Side-chain swaps in a minibinder against a Vibrio repeat protein

The target is a tetratricopeptide repeat protein from Vibrio. Its site is a mostly helical surface mixing hydrophobic side chains with glutamines, bordered by loops.

Target sequence: MKLLKTLLASVALTMGVLSTPVVAKDSPQLSDKTFKVVNKVQELIATEKYSDAIERLNKALGKTSKKYDRAVLLQQMGFLYSMRDDYVKASKYFAEALSLDALPVPVAQQVRYSLAQLYLAEEQFKKSVKTMEKWFAVAETTKEKPQAHAYITLASAYVQMEDYRKAIAPTKKSNCNDEESK

Starting binder, a helical protein of 74 residues: MSKALMRLQMALNSIAYTRPNVSAREVLERLIRIAGSSPADVADTIREYLAENPEDTPFTRIARRVLAEAEREA

In silico complex, binder last:
């Protein structure tokens, strides 16, 4: 115990270079009240106390008008219903969270990807395609390299719509196949 | 994606992006409390997440920093 504390103190003395926060300085902040609700809700979801989590989320949504806080609370609702395999409610809450246009881009991209997967599971293939097209458009602006599973999602939605022509490019890109690249 | 990985991903973005200057240690402590787990169990879950998400993204960068903290505590 004492040795571990001494080692931690030694590491702290070596540099501020190693002390960078995990989150950028200019990221938006939740209100303290909403932050506490989110932490409690995640504990309730992890212990499968879904009714209590829903009650706390609804109460918080009724009391806050701040768009960022509302978007995060709606994201938690979408997550909760995903854990319950209620894909219709999950997609509803994720779509509502995105509609506030208040989530940071990396968070919005995660939610958008989840939403596209939920639309696929609901057999709402046109909505899945539109959601993934938006996802790729935003990814182009952020220099994030799309992963194979993103291309598979888009290709699967096109195949399910029987739009095989539009499925070709994402299918090729999901295999990291560059032989016909220009 | 498994439900454990979905829970991890949601916790990482909720904790890390909702509070500026949140340290990797604070994130780890919250993941342990949320999951009711040890630092070693959290580290195993993060390794599984990183194996399924090999690209450099904001989430995998956060996950790697939290993993390093978990390995120090283990």
């Amino acid at each position: 115990m004492k040795l571990l504390k001494t080692l931690l103190a030694s590491v702290a003395l070596t540099m501020g270079v190693l002390s960078t926060p995990v989150v950028a300085k200019d990221s938006p902040q939740l209100s303290d009240k909403t932050f506490k609700v989110v932490n409690k809700v995640q504990e309730l979801i992890a212990t499968e106390k879904y009714s209590d989590a829903i009650e706390r989320l609804n109460k918080a949504l009724g009391k806050t008008s701040k768009k960022y806080d509302r978007a995060v609370l709606l994201q938690q609702m979408g997550f909760l219903y995903s854990m319950r395999d209620d894909y219709v409610k999950a997609s509803k809450y994720f779509a509502e969270a995105l509609s506030l246009d208040a989530l940071p881009v990396p968070v919005a991209q995660q939610v958008r990807y989840s939403l596209a997967q939920l639309y696929l599971a609901e057999e709402q293939f046109k909505k899945s395609v539109k959601t993934m097209e938006k996802w790729f458009a935003v990814a182009e602006t952020t220099k994030e390299k799309p992963q194979a599973h993103a291309y598979i999602t888009l290709a699967s939605a096109y195949v399910q719509m029987e739009d095989y022509r539009k499925a070709i490019a994402p299918t090729k890109k999901s295999n990291c196949n560059d032989e016909e690249s220009k | 994606m498994s439900k454990a990985l979905m829970r991890l991903q949601m916790a990482l973005n909720s904790i890390a992006y909702t509070r500026p200057n949140v340290s990797a240690r604070e994130v780890l402590e919250r993941l342990i409390r949320i999951a009711g787990s040890s630092p070693a169990d959290v580290a195993d879950t993060i390794r599984e997440y990183l194996a399924e998400n090999p690209e450099d993204t904001p989430f995998t960068r956060i996950a790697r920093r939290v993993l390093a903290e978990a390995e120090r505590e283990a």

All structures and binding effects here are computed, not measured. Each design is made from the best so far, called the current lead, and compared with it.

Could R65E weaken the interaction? The binder's Arg65, in helix 4, hydrogen-bonds to the backbone of the target's Pro21 and rests against its Val22. Yes, binding is predicted to weaken, and the starting design remains the lead. The variant cannot be placed reliably. Glutamate cannot donate a hydrogen bond to a backbone carbonyl, which may be the problem.

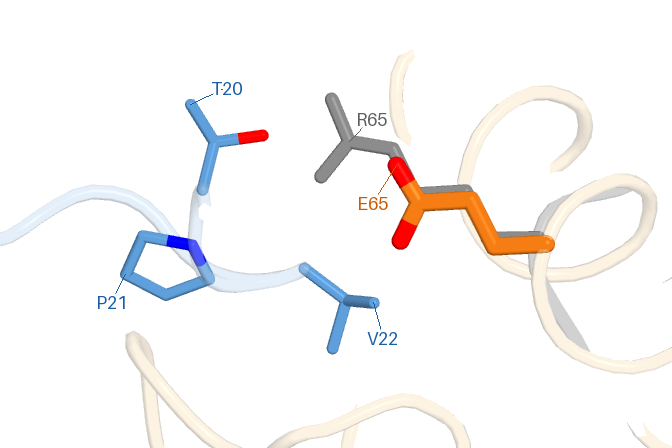
R65E, laid onto the earlier pose near target Thr20, Pro21 and Val22, with the old side chain gray, the new one orange and target residues blue. Dashes in these pictures mark polar contacts in a single prediction; only those that persist from model to model count as bonds in the text.

With R7K, A11V, A16Y and V22A, does the binder lose affinity? In helix 1, Arg7 lies against the target's Ala46 and Phe79, Ala11 grazes Gln42, and Ala16 grazes Val22 and Val23. The binder's own Val22 pairs backbones with the target's Val22. No, predicted binding is far stronger, and all four swaps enter the lead. Tyr16 spreads over the target's Pro104, Pro106 and Val107, while Lys7 reaches Met83 and hydrogen-bonds to the Ala46 backbone. Val11 and Ala22 make no lasting contact. An aromatic ring suits that nonpolar patch, but no swap can be credited alone.

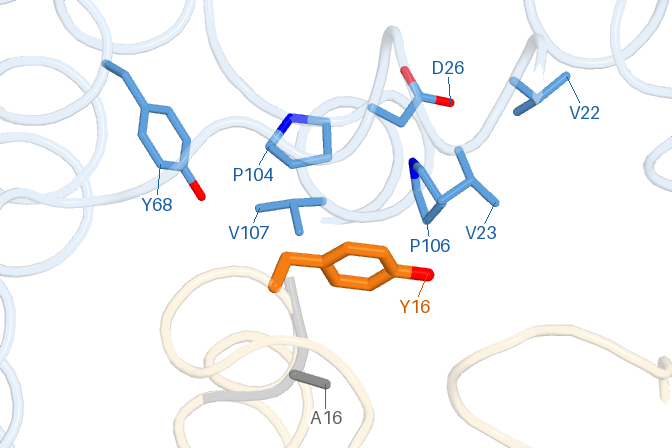
A16Y with target Val23, Tyr68, Pro104, Pro106 and Val107.

Is N13V positive, negative or null for affinity? The binder's Asn13, in helix 1, hydrogen-bonds to the target's Gln110. Negative, the prediction says, and the lead stands. Valine only brushes the target's Gln75 and Gln110, and these amides probably favor a polar partner.

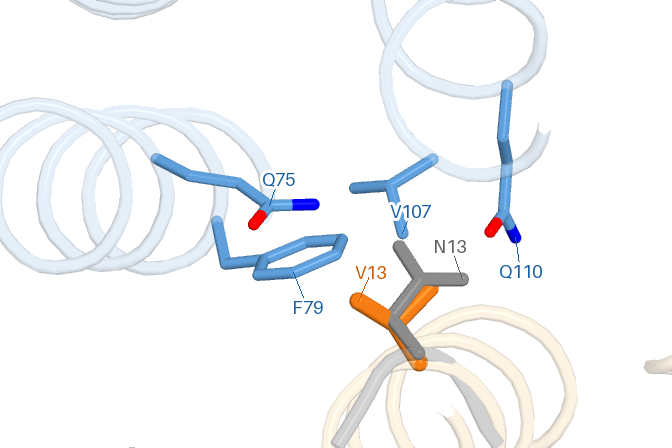
N13V with target Gln75, Phe79, Val107 and Gln110.

Might E55D loosen the complex? The binder's loop residue Glu55 touches the target's Lys145 and Gln147, hydrogen-bonding to the backbone of the first and to the second. Unlikely; it is expected to strengthen binding, and Asp55 joins the lead. The shorter acid simply rests against Gln147, so the contacts do not explain the gain.

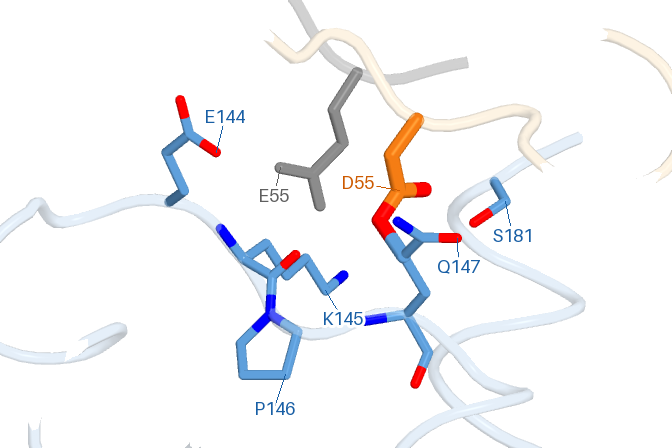
E55D with target Glu144, Lys145 and Gln147.

Is it true that K7R, M10L, S14N and P58A leave the binder trailing the current lead? Its Lys7 meets the target's Ala46 and Met83, Met10 lies on Gln42, Ile45 and Phe79, Ser14 skims Gln42, and Pro58 sits on Pro106. True, modelled binding is weaker, and the swaps are dropped. Yet Arg7 adds a salt bridge to the target's Glu48, Asn14 hydrogen-bonds to Gln76, and Leu10 and Ala58 keep their predecessors' partners. Nothing here identifies a culprit; extra contacts need not mean a better fit.

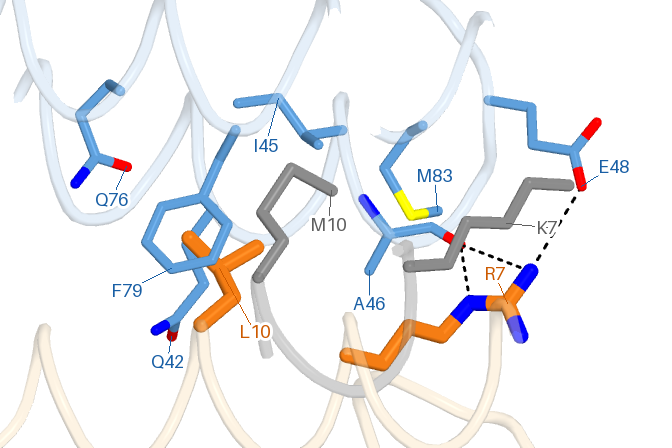
M10L and K7R with target Gln42, Ile45, Ala46, Glu48, Phe79 and Met83.

How do R33K, I34L, P58L and F59H rate? In helix 2, Arg33 forms a salt bridge with the target's Glu43 and Ile34 touches Ala46. In helix 4, Pro58 and Phe59 share the target's Pro106, with Phe59 also covering Val107 and Gln110. Strongly negative for predicted affinity, so none is kept. Lys33 and Leu34 preserve their contacts, but Leu58 and His59 lose steady hold of the target. That points toward the helix 4 pair without proving it.

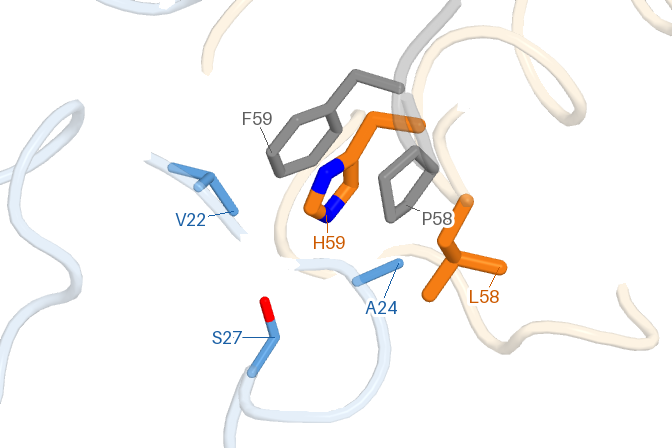
F59H and P58L, with the old binder laid onto the new pose, near target Val22, Ala24 and Ser27.

Could Y17K weaken the interaction? The binder's Tyr17, in helix 1, nestles against the target's Leu30 and Val72 and hydrogen-bonds to Gln75. Yes, predicted binding falls sharply, and tyrosine stays. Lysine still reaches Gln75 and Val72, but it trades Leu30 for Val107 and the binder shifts. A flexible, charged chain probably fills this partly hydrophobic spot less well than a ring.

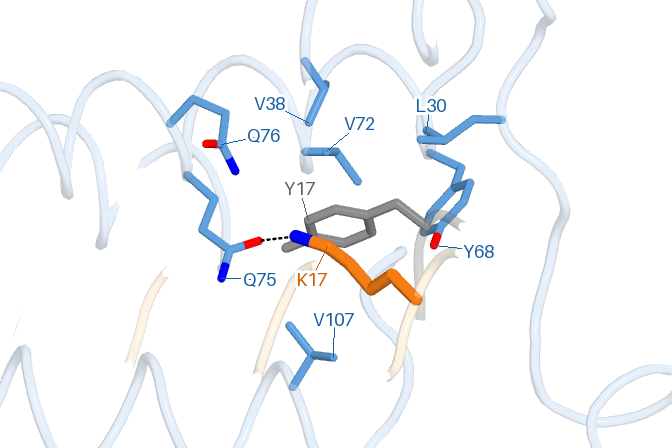
Y17K with target Leu30, Val72, Gln75 and Val107.

With T18L, does the binder fall behind the current lead? Thr18, at the end of helix 1, touches the target's Phe35. No, it is computed to bind far better, and Leu18 is carried forward. Leucine contacts the target's Phe35, Val38 and Asn39, and the binder's Asn13 gains a hydrogen bond to Gln75. The larger nonpolar side chain likely fills space that threonine leaves open.

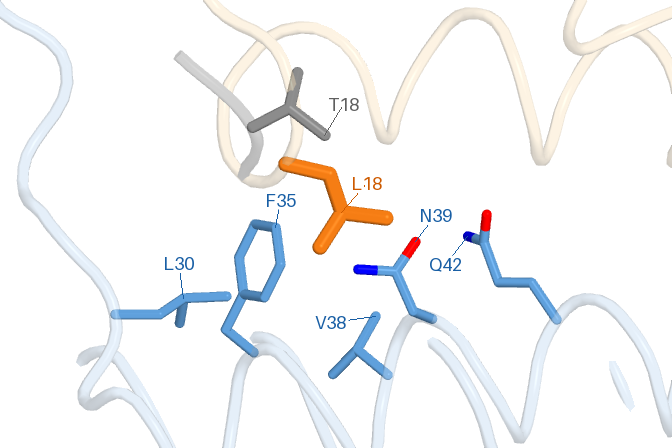
T18L with target Phe35, Val38 and Asn39.

Are N13T, L18Q, A35L and A74L together positive, negative or null? The binder's Asn13 hydrogen-bonds to the target's Gln75 and touches Phe79 and Gln110, while Leu18 occupies its Phe35 patch. Ala35 and Ala74 make no steady contact. Very negative, by prediction, and the lead is unchanged. Thr13 hydrogen-bonds to the target's Gln110 instead, Gln18 to Asn39 and the Phe35 backbone, and neither new leucine engages. Placing an amide on a greasy patch may be costly, though the four effects cannot be separated.

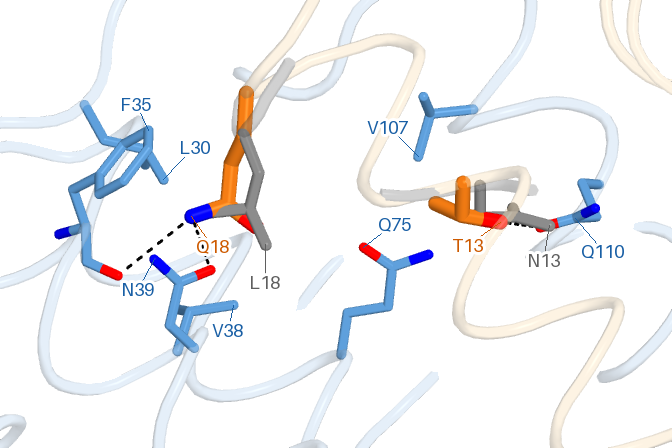
L18Q and N13T with target Phe35, Val38, Asn39, Gln75 and Gln110.

Would N21D weaken the interaction? The binder's loop residue Asn21 only grazes the target's Pro21. Unlikely; predicted binding stays similar, and the lead keeps asparagine. Aspartate makes the same glancing contact, so its charge probably matters little here.

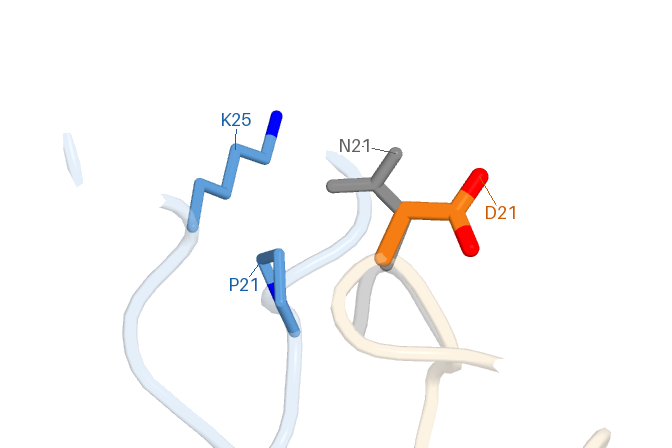
N21D with target Pro21 and Lys25.

Is it true that L18Y makes a poorer binder? Leu18 sits against the target's Phe35, Val38 and Asn39. True, modelled binding is much weaker, and leucine stays. No dependable arrangement emerges for the complex. A spot that favors leucine over threonine may still be too tight for a rigid ring.

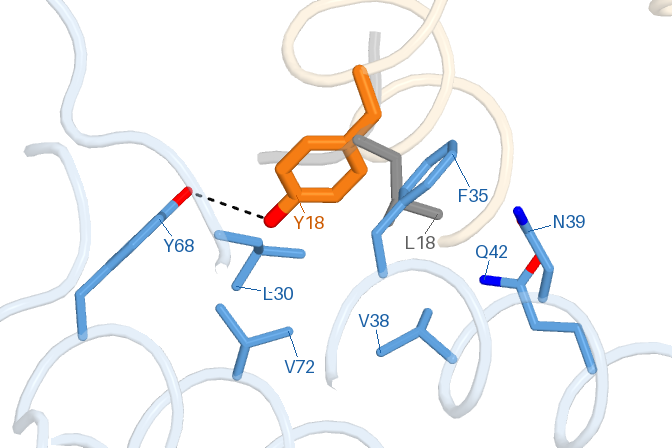
L18Y with target Leu30, Phe35, Val38 and Asn39.

How does E52A rate for affinity? The binder's Glu52, in helix 3, hydrogen-bonds through its backbone to the target's His149. Null, most likely, in the prediction, and the lead holds. Ala52 and the binder's Pro54 both let go of His149, while its Gln9 gains a hydrogen bond to the target's Ser114. The His149 contact appears dispensable.

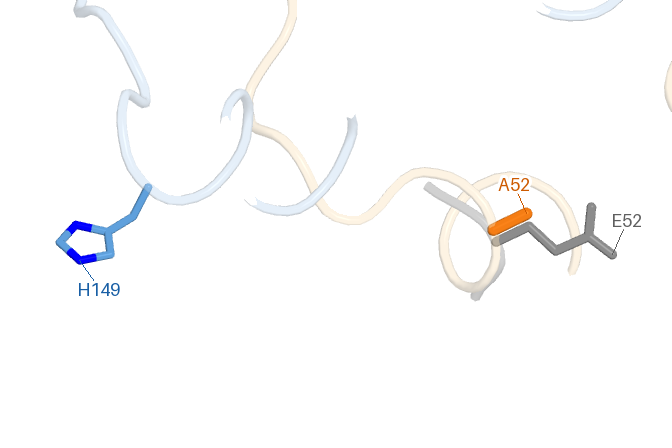
E52A with target His149.

Could Y17L, S23D, A24L and F59Y weaken the interaction? Tyr17 now touches the target's Leu30, Tyr68 and Val72 and hydrogen-bonds to Gln75 and Gln76. The binder's Ser23 meets the target's Ser19, Ala24 skims Thr20 and Val22, and Phe59 covers Pro106, Val107 and Gln110. Yes, a large loss is predicted, and all are discarded. The binder docks differently: Leu17 keeps only the target's Val72, Tyr59 moves to Pro104, and Asp23 and Leu24 lack steady partners. Disturbing two aromatic anchors at once is a plausible cause.

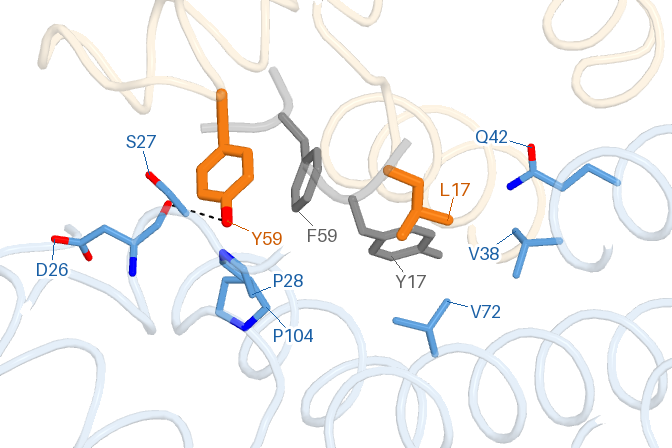
Y17L and F59Y with target Val38, Gln42, Val72 and Pro104.

With K7R, M10L, Y16P and P20R, does affinity drop below the lead's? Lys7 touches the target's Ala46 and Met83, and Met10 its Gln42, Ile45 and Phe79. Tyr16 spans the target's Val23, Pro104, Pro106 and Val107, while the loop's Pro20 brushes Pro21, Val23 and Ser27. Yes, computed affinity drops steeply, and the set is rejected. The binder has no reliable placement. Proline at 16 removes a broad ring and could distort helix 1, making it a suspect, though it is not tested alone.

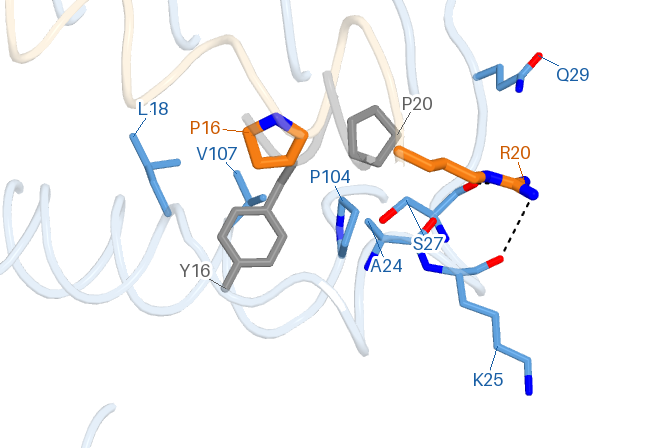
Y16P and P20R with target Ala24, Ser27, Pro104 and Val107.

Is I34A positive, negative or null? The binder's Ile34, in helix 2, leans on the target's Glu43. Strongly negative, as modelled, so isoleucine remains. Alanine just reaches the target's Ala46, and the binder's Arg30 and Asn13 lose hydrogen bonds to Asn39 and Gln75. Isoleucine's bulk may brace the binder's helices against the target.

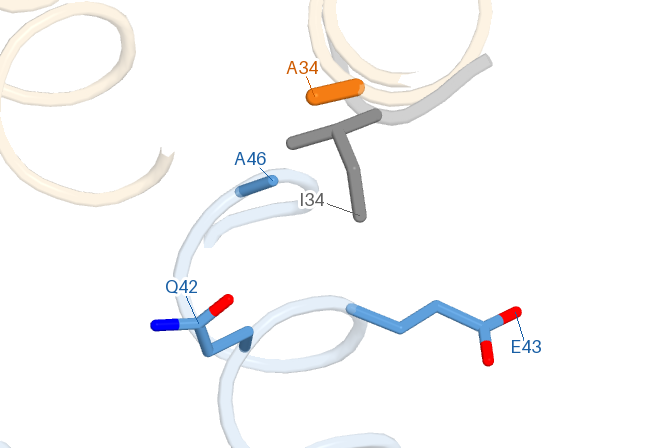
I34A with target Gln42, Glu43 and Ala46.

Might K7L cost affinity? The binder's Lys7 lies on the target's Ala46 and Met83 and hydrogen-bonds to the Ala46 backbone. Unlikely; predicted binding is about the same, and the lead retains lysine. Leucine keeps both neighbors without the hydrogen bond, suggesting that the carbon chain does the useful work.

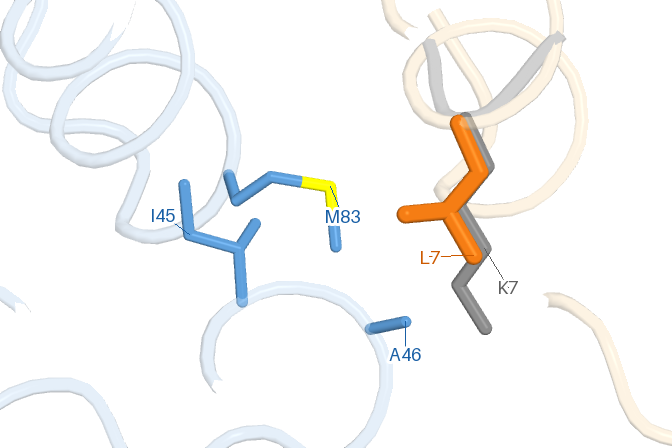
K7L with target Ile45, Ala46 and Met83.

Is it true that, with Y17F, L18R, E52V and P58V, the design is predicted to bind less well than the current lead? Tyr17 hydrogen-bonds to the target's Gln75 and Gln76, Leu18 covers Phe35, Val38 and Asn39, Glu52 meets His149, and Pro58 rests on Pro106. True, and by a wide computed margin, so the lead stays. The binder shifts, Phe17 loses both glutamines, and Arg18 leaves Val38 and Asn39 for a salt bridge with the target's Asp32. Val52 disengages and Val58 only grazes Glu144. The missing hydroxyl and the charge at 18 could both contribute.

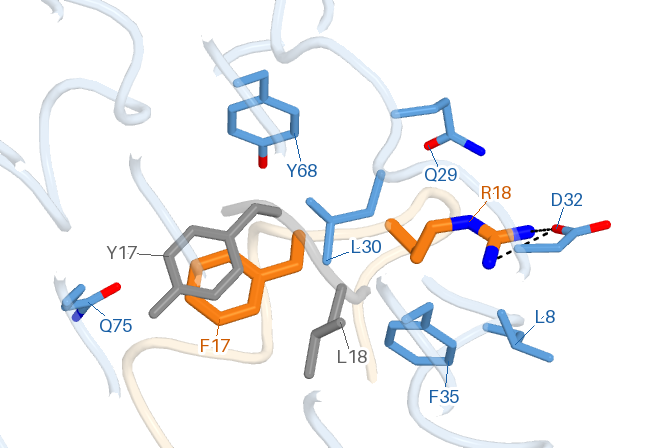
Y17F and L18R with target Leu30, Asp32, Phe35 and Gln75.

How does P20A rate? The binder's Pro20, in the loop after helix 1, lightly touches the target's Pro21, Val23 and Ser27. Negative for expected affinity, and proline stays. Alanine only brushes the target's Lys25, and the binder's Asn13 switches its hydrogen bond from Gln75 to Gln110. With so little direct contact, proline may help by stiffening the loop.

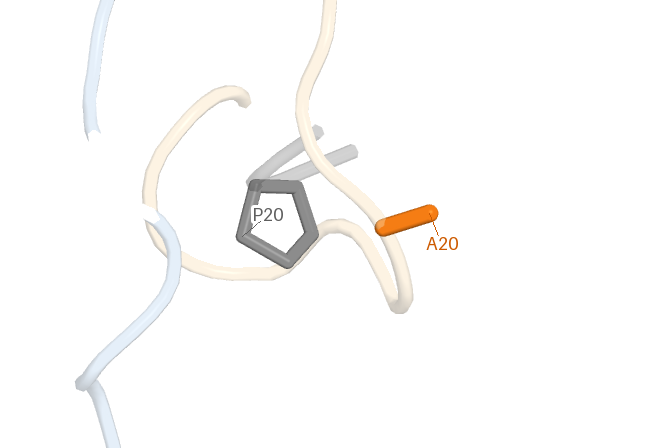
P20A, with the old binder laid onto the new pose and no target residue near enough to draw.

The best design carries R7K, A11V, A16Y, T18L, V22A and E55D. It is predicted to bind far better than the start, with a confidently modelled interface.

Final sequence: MSKALMKLQMVLNSIYYLRPNASAREVLERLIRIAGSSPADVADTIREYLAENPDDTPFTRIARRVLAEAEREA

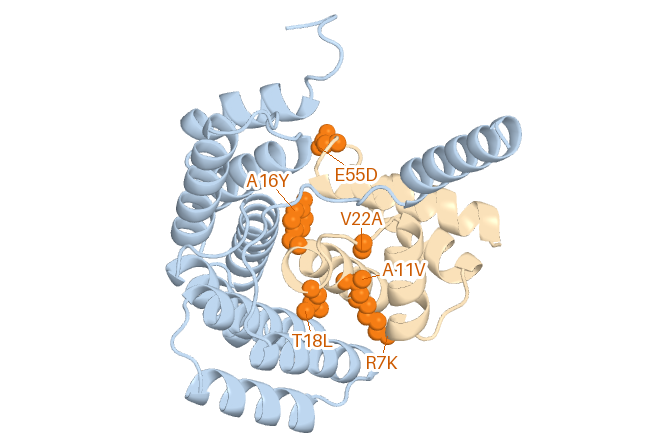
The final complex, target pale blue and binder pale orange, with side chains that differ from the start as orange spheres.

For this target, the predictions favor an interface carried by helix 1: a polar Asn13 near the target's Gln75 and Gln110, Tyr17 combining hydrophobic contact with hydrogen bonds, and a medium-sized nonpolar Leu18 against Phe35 and Val38. The binder's Tyr16 and Phe59 cover the target's Pro106 and Val107, and its Met10 lies on Ile45 and Phe79, although these three are changed only alongside other swaps.

Around them, the predictions favor a bulky Ile34, a rigid Pro20, the short acid Asp55 and the hydrogen-bond donor Arg65. Binder positions 7, 21 and 52 tolerate the single swaps tried. The changes predicted to hurt, and so to avoid, include valine at 13, lysine at 17, tyrosine at 18, alanine at 20 or 34, and glutamate at 65.